Target, a YdhG-like domain-containing protein: MNPKVDFFFAVGRNWRNEVTELRRIVLSCGLHEELKWGNPCYVNQKSNVVLIHAFKEYCALLFFKGALMDNSKGLLVQQTENVQSARQIRFTNIEDILRLEADLKSYIFEAIEVDKAGLKVAFKEPAAFTVADEFQAKLDALPDLRTAFDDLTPGRHRAYYLHFSAPKQAKTRAARVEKFIPHILSGKGLTD

Starting design, a 64-residue minibinder: MDFEDLTKEQLYDLVFAWMERGGQDLESLLEFLKSYGVPEELLEKIRNNPEYVDEFFAEEMEKR

This is the structural model for those sequences.
């Protein structure tokens, strides 16, 4: 038991009873408790196996290599389409945690076996590089722009994609794209 | 150059992607972020205040 994570389980914290029960179950599986990214993280030697989250609408066990697990009871949820390896089991009450305790232990032991086997996820590029519609429209309309952009390095591609997709409003995205057309045509990166 | 050009959601997604890939130490995070075009000003802010990323990640998780 690591005192550095005790704040997470303190009186008044959201989902306190639920995450306290999850802590008991995870520790019973022989994992070591560490504080990582503000959350209780449970490791086998140096590999992250599971983590406890407390979100606004639920608490969860996060399995770092959940995509590689059989998920025989259908408990695993993918948090977003952009999450490639991690999977969650989510809770909104303590009764479900108590009822599922044996299944949770089974999932945790499988996660340990996946980790020991050295299995790895084949990661794709993060989805943060979706192409803003306003930029795609310019690439489609302006062959010189497309050619100049294609000649840039992959790092410069990623920087431009991030920059153009950041604004929530279409008019702001379009204005950013217009601003940087001459830079791209000159072979320059975002910060050149 | 102002790092306001990177949204909190974009930073969260990149930090999470690094975490999923087994990232654990500050230098590997900075290298990962740099390879995705994160502005040097933000990289320096993170380098000079290592607790920033842990606090940022924890706060963004609570909103989700």
């Amino acid at each position: 038991m690591n005192p550095k994570v005790d704040f997470f389980f303190a009186v008044g914290r959201n989902w306190r009873n639920e995450v306290t029960e999850l802590r008991r179950i995870v520790l019973s599986c022989g994992l070591h408790e560490e504080l990582k990214w503000g959350n209780p993280c449970y490791v086998n030697q140096k590999s992250n196996v599971v983590l406890i989250h407390a979100f606004k609408e639920y608490c969860a066990l996060l399995f770092f290599k959940g995509a590689l697990m059989d998920n025989s009871k259908g408990l695993l949820v993918q948090q977003t389409e952009n999450v490639q390896s991690a999977r969650q089991i989510r809770f909104t009450n303590i009764e479900d945690i108590l009822r599922l305790e044996a299944d949770l232990k089974s999932y945790i032991f499988e996660a340990i076996e996946v980790d020991k086997a050295g299995l790895k996820v084949a990661f794709k590029e993060p989805a943060a590089f979706t192409v803003a519609d306003e930029f795609q429209a310019k690439l489609d309309a302006l062959p010189d722009l497309r050619t100049a952009f294609d000649d840039l390095t992959p790092g410069r591609h990623r920087a431009y994609y991030l920059h153009f997709s950041a604004p929530k409003q279409a008019k702001t995205r379009a204005a950013r794209v217009e601003k940087f057309i001459p830079h791209i045509l000159s072979g320059k990166g975002l910060t050149d | 150059m102002d790092f306001e050009d990177l949204t909190k959601e974009q930073l969260y997604d990149l930090v999470f992607a690094w975490m999923e890939r087994g990232g654990q130490d500050l230098e590997s995070l900075l290298e990962f972020l740099k390879s995705y075009g994160v502005p040097e000003e933000l990289l320096e802010k993170i380098r000079n205040n290592p607790e920033y990323v842990d606090e940022f990640f924890a706060e963004e998780m609570e909103k989700r």

The site consisted largely of target loops, flanked by strands and helices. In the starting model, the binder's first helix lay against target Trp37, the Val83–Ala86 loop and the Phe123–Pro126 loop. Its fourth helix met target Trp37, His53 and Phe55, while its N-terminal segment and second helix reached the target helix bearing Arg158 and Leu162. All structures and binding effects described here were computed, not measured. Each variant was made from the running best, initially the starting design, and all changes were in the binder.

Applied to the running best, Glu62→Gln was predicted to be binding-neutral. The glutamate, in the fourth helix, had only grazed target Arg13 and Lys56, and the glutamine found no lasting partner, suggesting that the charge contributed little. Elsewhere, binder Leu14 gained contact with target Phe129, and binder Gln10 lost its hydrogen bond to target Ser165. The change was not kept.

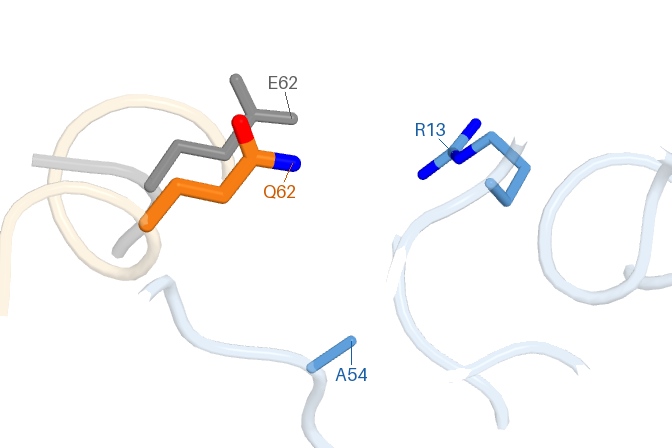
Glu62→Gln near target Arg13 and Ala54, with the old side chain in gray, the new one in orange and target residues in blue. In every panel, a dashed line is a polar contact in that particular model; the text goes by what most predictions agree on, which may be fewer bonds.

The combination Asp5→Glu, Leu14→Tyr and Arg21→Gly was likely a large setback, and it was discarded. Binder Asp5 had formed a salt bridge with target Arg176. In the first helix, Leu14 had rested against target Leu162, while Arg21 had lain against target Phe123 and hydrogen-bonded to the backbone of target Lys124. Glycine offers no side chain for such contacts and tends to destabilize helices, but the variant could not be placed reliably on the target, and no single change could be blamed.

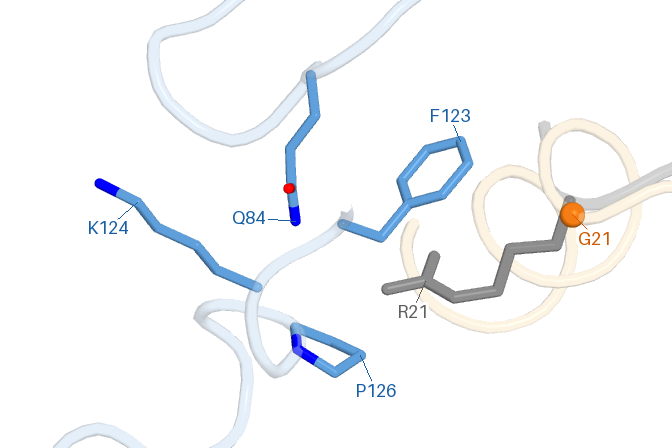
Arg21→Gly, overlaid on the earlier design's pose, with target Gln84, Phe123, Lys124 and Pro126.

With Arg21→Ala, Gly37→Lys and Pro39→Ser, predicted affinity decreased sharply, and no dependable binding mode emerged. Of the two binder loop residues, Gly37 had only brushed target Ala159 and Pro39 had made no persistent contact. Loss of the arginine was therefore a plausible cause, although replacing glycine and proline could also have reshaped the loop. The variant was dropped.

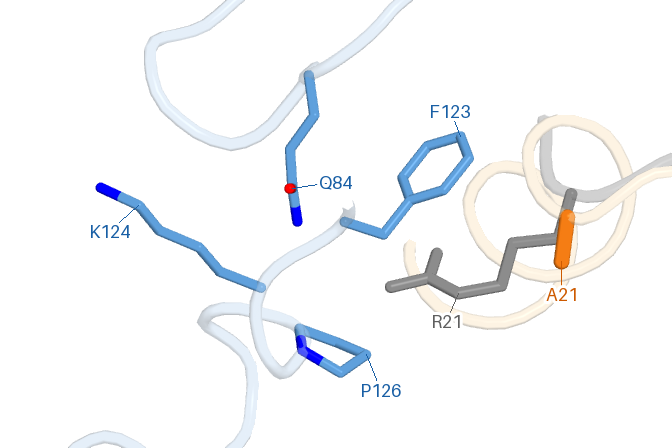
Arg21→Ala, overlaid on the earlier design's pose, with target Gln84, Phe123, Lys124 and Pro126.

Introduced alone, Glu20→Gln strongly disfavored binding in the model and was rejected. From the first helix, Glu20 had hydrogen-bonded to the backbone of target Gln84, Ser85 and Ala86. Consecutive backbone NH groups can cradle a carboxylate, whose oxygens both accept hydrogen bonds. Glutamine is similar in size but is neutral and replaces one acceptor with a donor, which may explain why no well-defined complex was obtained.

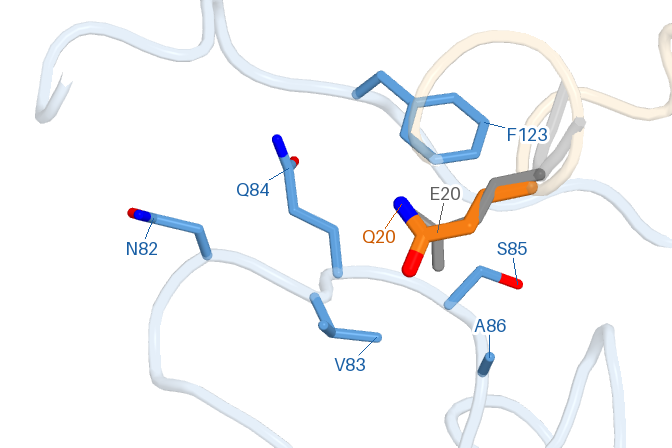
Glu20→Gln with target Asn82, Val83, Gln84, Ser85, Ala86 and Phe123.

Arg64→Lys was likely a wash. The binder's C-terminal arginine had leaned on target Phe55, whereas the lysine only skimmed target Gln79. That terminal contact thus appeared dispensable, and the running best stayed as it was.

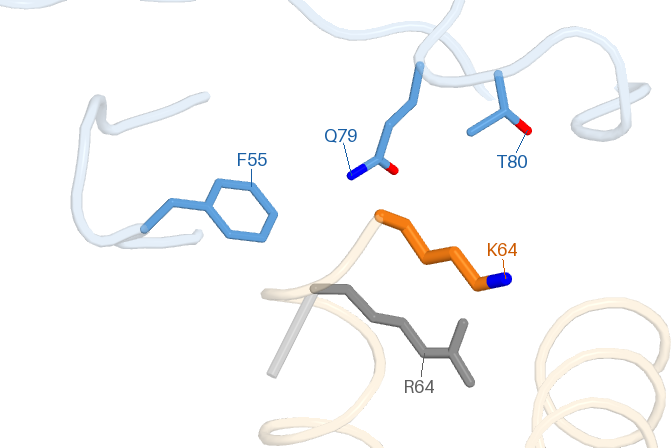
Arg64→Lys with target Phe55, Gln79 and Thr80.

The Met61→Asn variant's predicted affinity for the target increased, making it the running best. In the fourth helix, methionine had contacted target His53 and Phe55, and asparagine retained only Phe55. Binder Leu14 also gained contact with target Phe129. A polar amide may have suited these surroundings better than a hydrophobic chain, but the contacts alone did not explain the gain.

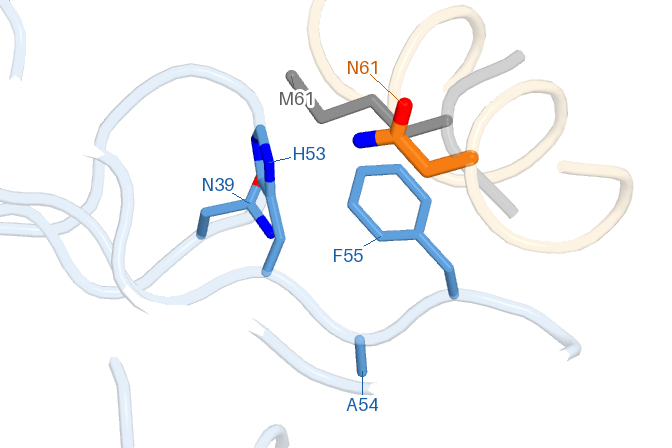
Met61→Asn with target Asn39, His53, Ala54 and Phe55.

Applied to this new running best, Glu20→Leu was predicted to disfavor binding severely and was not kept. The glutamate had combined its backbone hydrogen bonds with close contacts that included target Val83 and Phe123. Leucine could offer nonpolar surface but no side-chain hydrogen bonds, and the variant had no credible placement. Together with the glutamine result, this pointed to a need for the carboxylate itself.

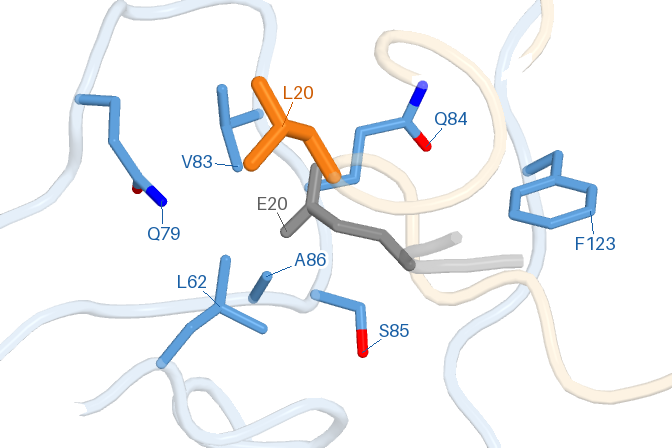
Glu20→Leu with target Leu62, Gln79, the Val83–Ala86 loop and Phe123.

Ala17→Asn was likely a setback and was set aside. Both side chains at this first-helix position touched target Pro126, while elsewhere binder Gln24 lost its hydrogen bond to target Lys36. In this background, the larger polar residue may have fitted less comfortably against the proline ring, although the local contacts gave no clear cause.

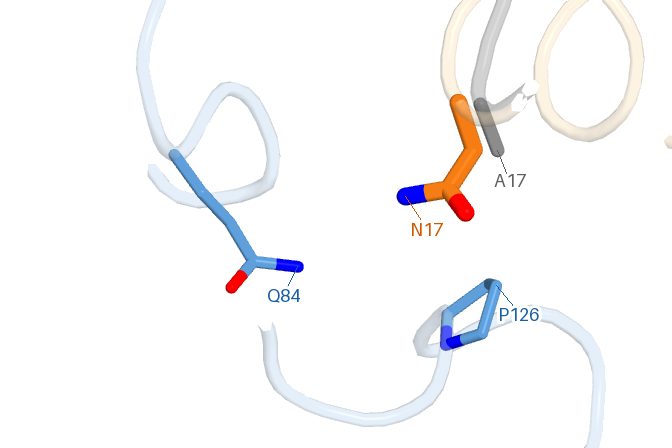
Ala17→Asn with target Gln84 and Pro126.

For the variant carrying Met19→Val, Arg21→Ala and Tyr36→Phe, computed affinity decreased greatly. Valine preserved the contacts with target Trp37 and Phe64. Alanine still touched target Phe123 but lost the hydrogen bond to the target Lys124 backbone. In the second helix, phenylalanine, lacking the tyrosine hydroxyl, lost the bond to target Glu125 and traded target Pro126 for Phe129. The binder also shifted, and its Gln10 lost hydrogen bonds to target Leu162 and Ser165. The missing polar contacts may have helped hold it in register, but the effects of the changes could not be separated. None was retained.

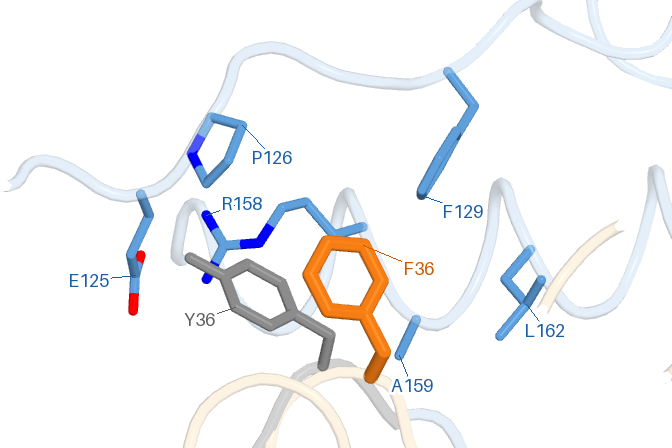
Tyr36→Phe with target Glu125, Pro126, Phe129, Arg158, Ala159 and Leu162.

On the running best, Asp13→Asn was binding-neutral in the prediction. The first-helix aspartate had made only marginal contact with target Asn82 and Ala128. Asparagine settled more closely against Asn82 without evident benefit and was not adopted.

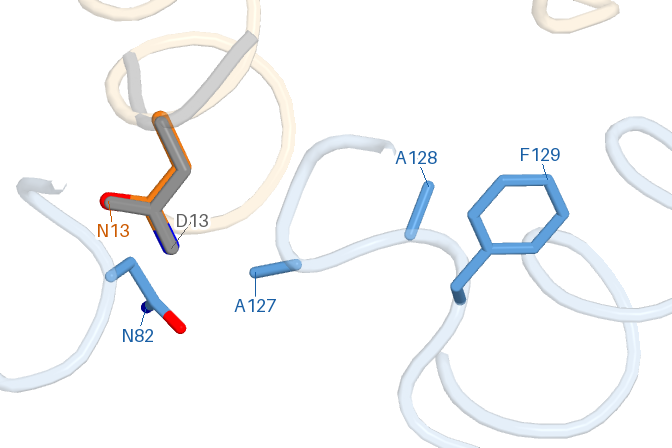
Asp13→Asn with target Asn82, Ala127, Ala128 and Phe129.

Together, Glu4→Lys, Leu6→Phe, Ala17→Asn and Tyr52→Phe were likely an improvement, and all were carried forward. None of the new residues engaged the target firmly. In the N-terminal loop, position 4 lost a faint contact with target Arg176, and position 6 left target Leu162. Binder Asn17 lay loosely by target Asn82 and Gln84 instead of Pro126, and position 52, in the fourth helix, still had no stable partner.

The gains appeared elsewhere. The backbone of binder Gly23 hydrogen-bonded to target Trp37, binder Val53 met the same tryptophan, and binder Asp54 bonded to the target Gly38 backbone. These may have outweighed contacts lost by binder Gln10 and Phe16. No individual change could be credited, but Ala17→Asn, unfavorable alone, was evidently tolerated in this setting.

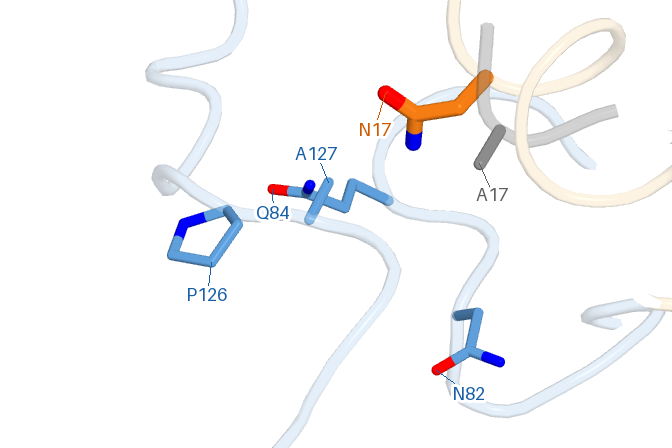
Ala17→Asn with target Asn82, Gln84, Pro126 and Ala127.

With Met1→Ser, Arg21→Asn, Gly22→Met and Asn61→Met, modelled affinity decreased steeply, and the binder's position became uncertain. Binder Met1 had made no stable contact, but Arg21 had held target Phe123 and Lys124, and Asn61 had touched target Phe55 and shared a backbone hydrogen bond with target Lys56. Methionine in place of the loop glycine may also have crowded target Trp37 and Asn48. Any of these disturbances could have contributed, and the variant was discarded.

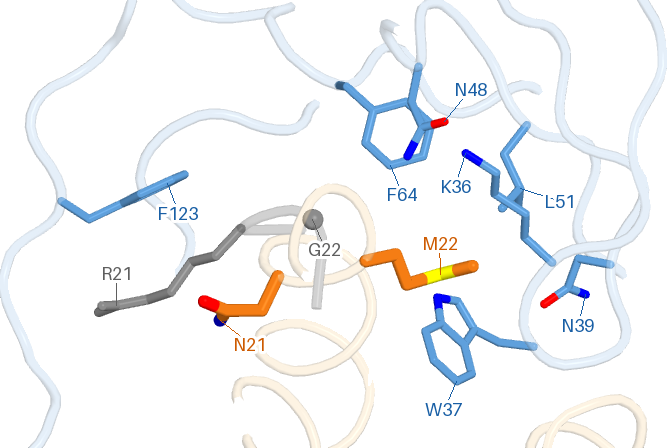
Gly22→Met and Arg21→Asn with target Lys36, Trp37, Asn39, Asn48, Leu51, Phe64 and Phe123.

Applied to the updated running best, Asp13→Asn was again predicted to be binding-neutral. Contact with target Asn82 tightened as before, binder Tyr12 and Phe16 gained contacts with target Gln79, and binder Glu20 pressed against target Gln84. Added contacts thus did not necessarily mean stronger predicted binding, and the change was left out.

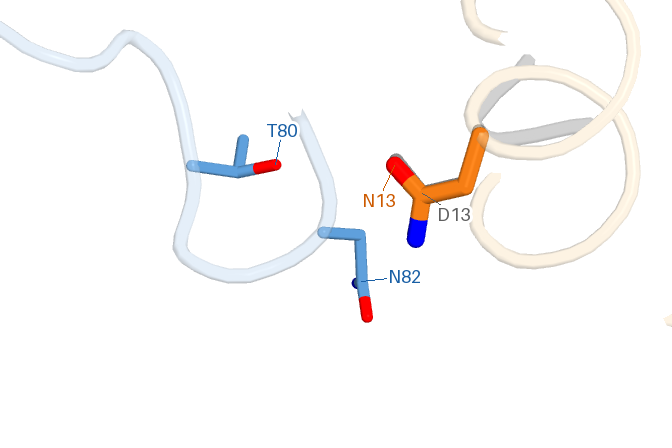
Asp13→Asn with target Thr80 and Asn82.

Phe16→Val was likely a major setback and was rejected. The aromatic ring had extended from the first helix to target His53 and Val83, whereas valine scarcely reached Val83. New interactions elsewhere, including a salt bridge from binder Glu9 to target Lys168, did not compensate. Because both side chains are hydrophobic, the size and shape of the ring probably mattered.

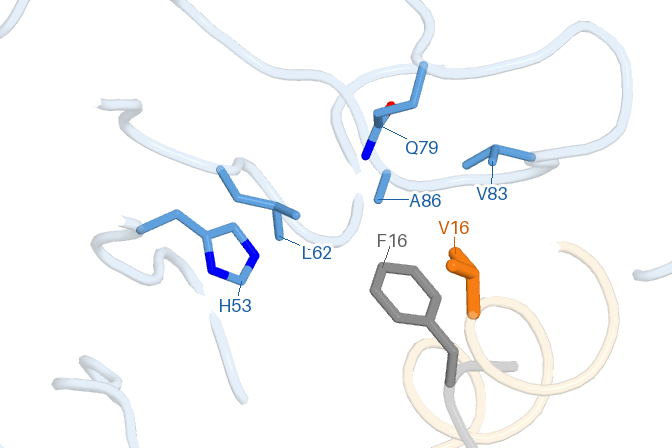
Phe16→Val with target His53, Leu62, Gln79, Val83 and Ala86.

The predicted affinity of the Leu14→Ile, Asn61→Gln and Glu62→Arg variant increased, and it became the running best. Position 14 had no persistent contact before or after, and position 62 remained at the fringe of target Lys56. Binder Gln61 kept the interactions with target Phe55 and Lys56 and added hydrogen bonds to target Asn39 and the Ala54 backbone, plausibly because its extra methylene extended the amide's reach. Binder Lys4 also gained a backbone hydrogen bond to target Thr191, and binder Asp5 met target Gly155 and Arg156. Glutamine offered the most direct explanation but was not tested alone.

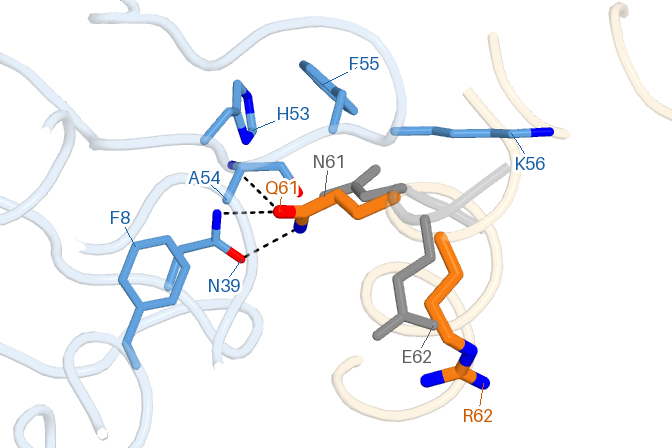
Asn61→Gln and Glu62→Arg with target Phe8, Asn39, His53, Ala54, Phe55 and Lys56.

This variant was the best design overall, with the sequence: MDFKDFTKEQLYDIVFNWMERGGQDLESLLEFLKSYGVPEELLEKIRNNPEFVDEFFAEEQRKR

It differed from the start by Glu4→Lys, Leu6→Phe, Leu14→Ile, Ala17→Asn, Tyr52→Phe, Met61→Gln and Glu62→Arg, and it was predicted to bind far better. In its confidently modelled interface, binder Phe6 lay against target Gly155, Arg158, Ala159 and Leu162, and binder Asp5 formed a salt bridge with target Arg156.

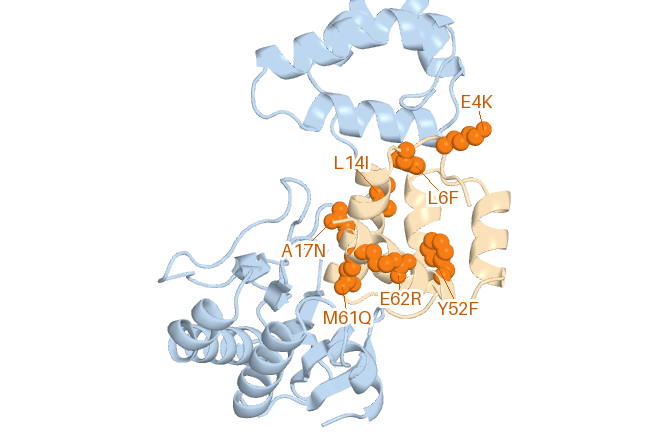
The whole final complex, with the target in pale blue, the binder in pale orange and side chains that differ from the start as orange spheres.

Overall, the predictions favored a binder whose first helix presented a carboxylate at position 20 to the target Gln84–Ala86 backbone, and a large aromatic side chain at position 16 beside target Val83. They also favored keeping Arg21 against target Phe123 and Lys124: every variant lacking it fared far worse, although each carried other changes. At binder position 61, an amide was preferred to methionine, with glutamine reaching target Asn39 and Ala54. The best model surrounded target Trp37 with binder Trp18, Met19, Val53 and Phe57, a hydrophobic group whose members were not tested singly. Conservative changes at binder positions 13, 62 and 64 made little difference, and asparagine at position 17 was tolerated only in combination. The predictions argued against neutral replacements for Glu20, a small side chain in place of Phe16 and, less directly, shortening Arg21.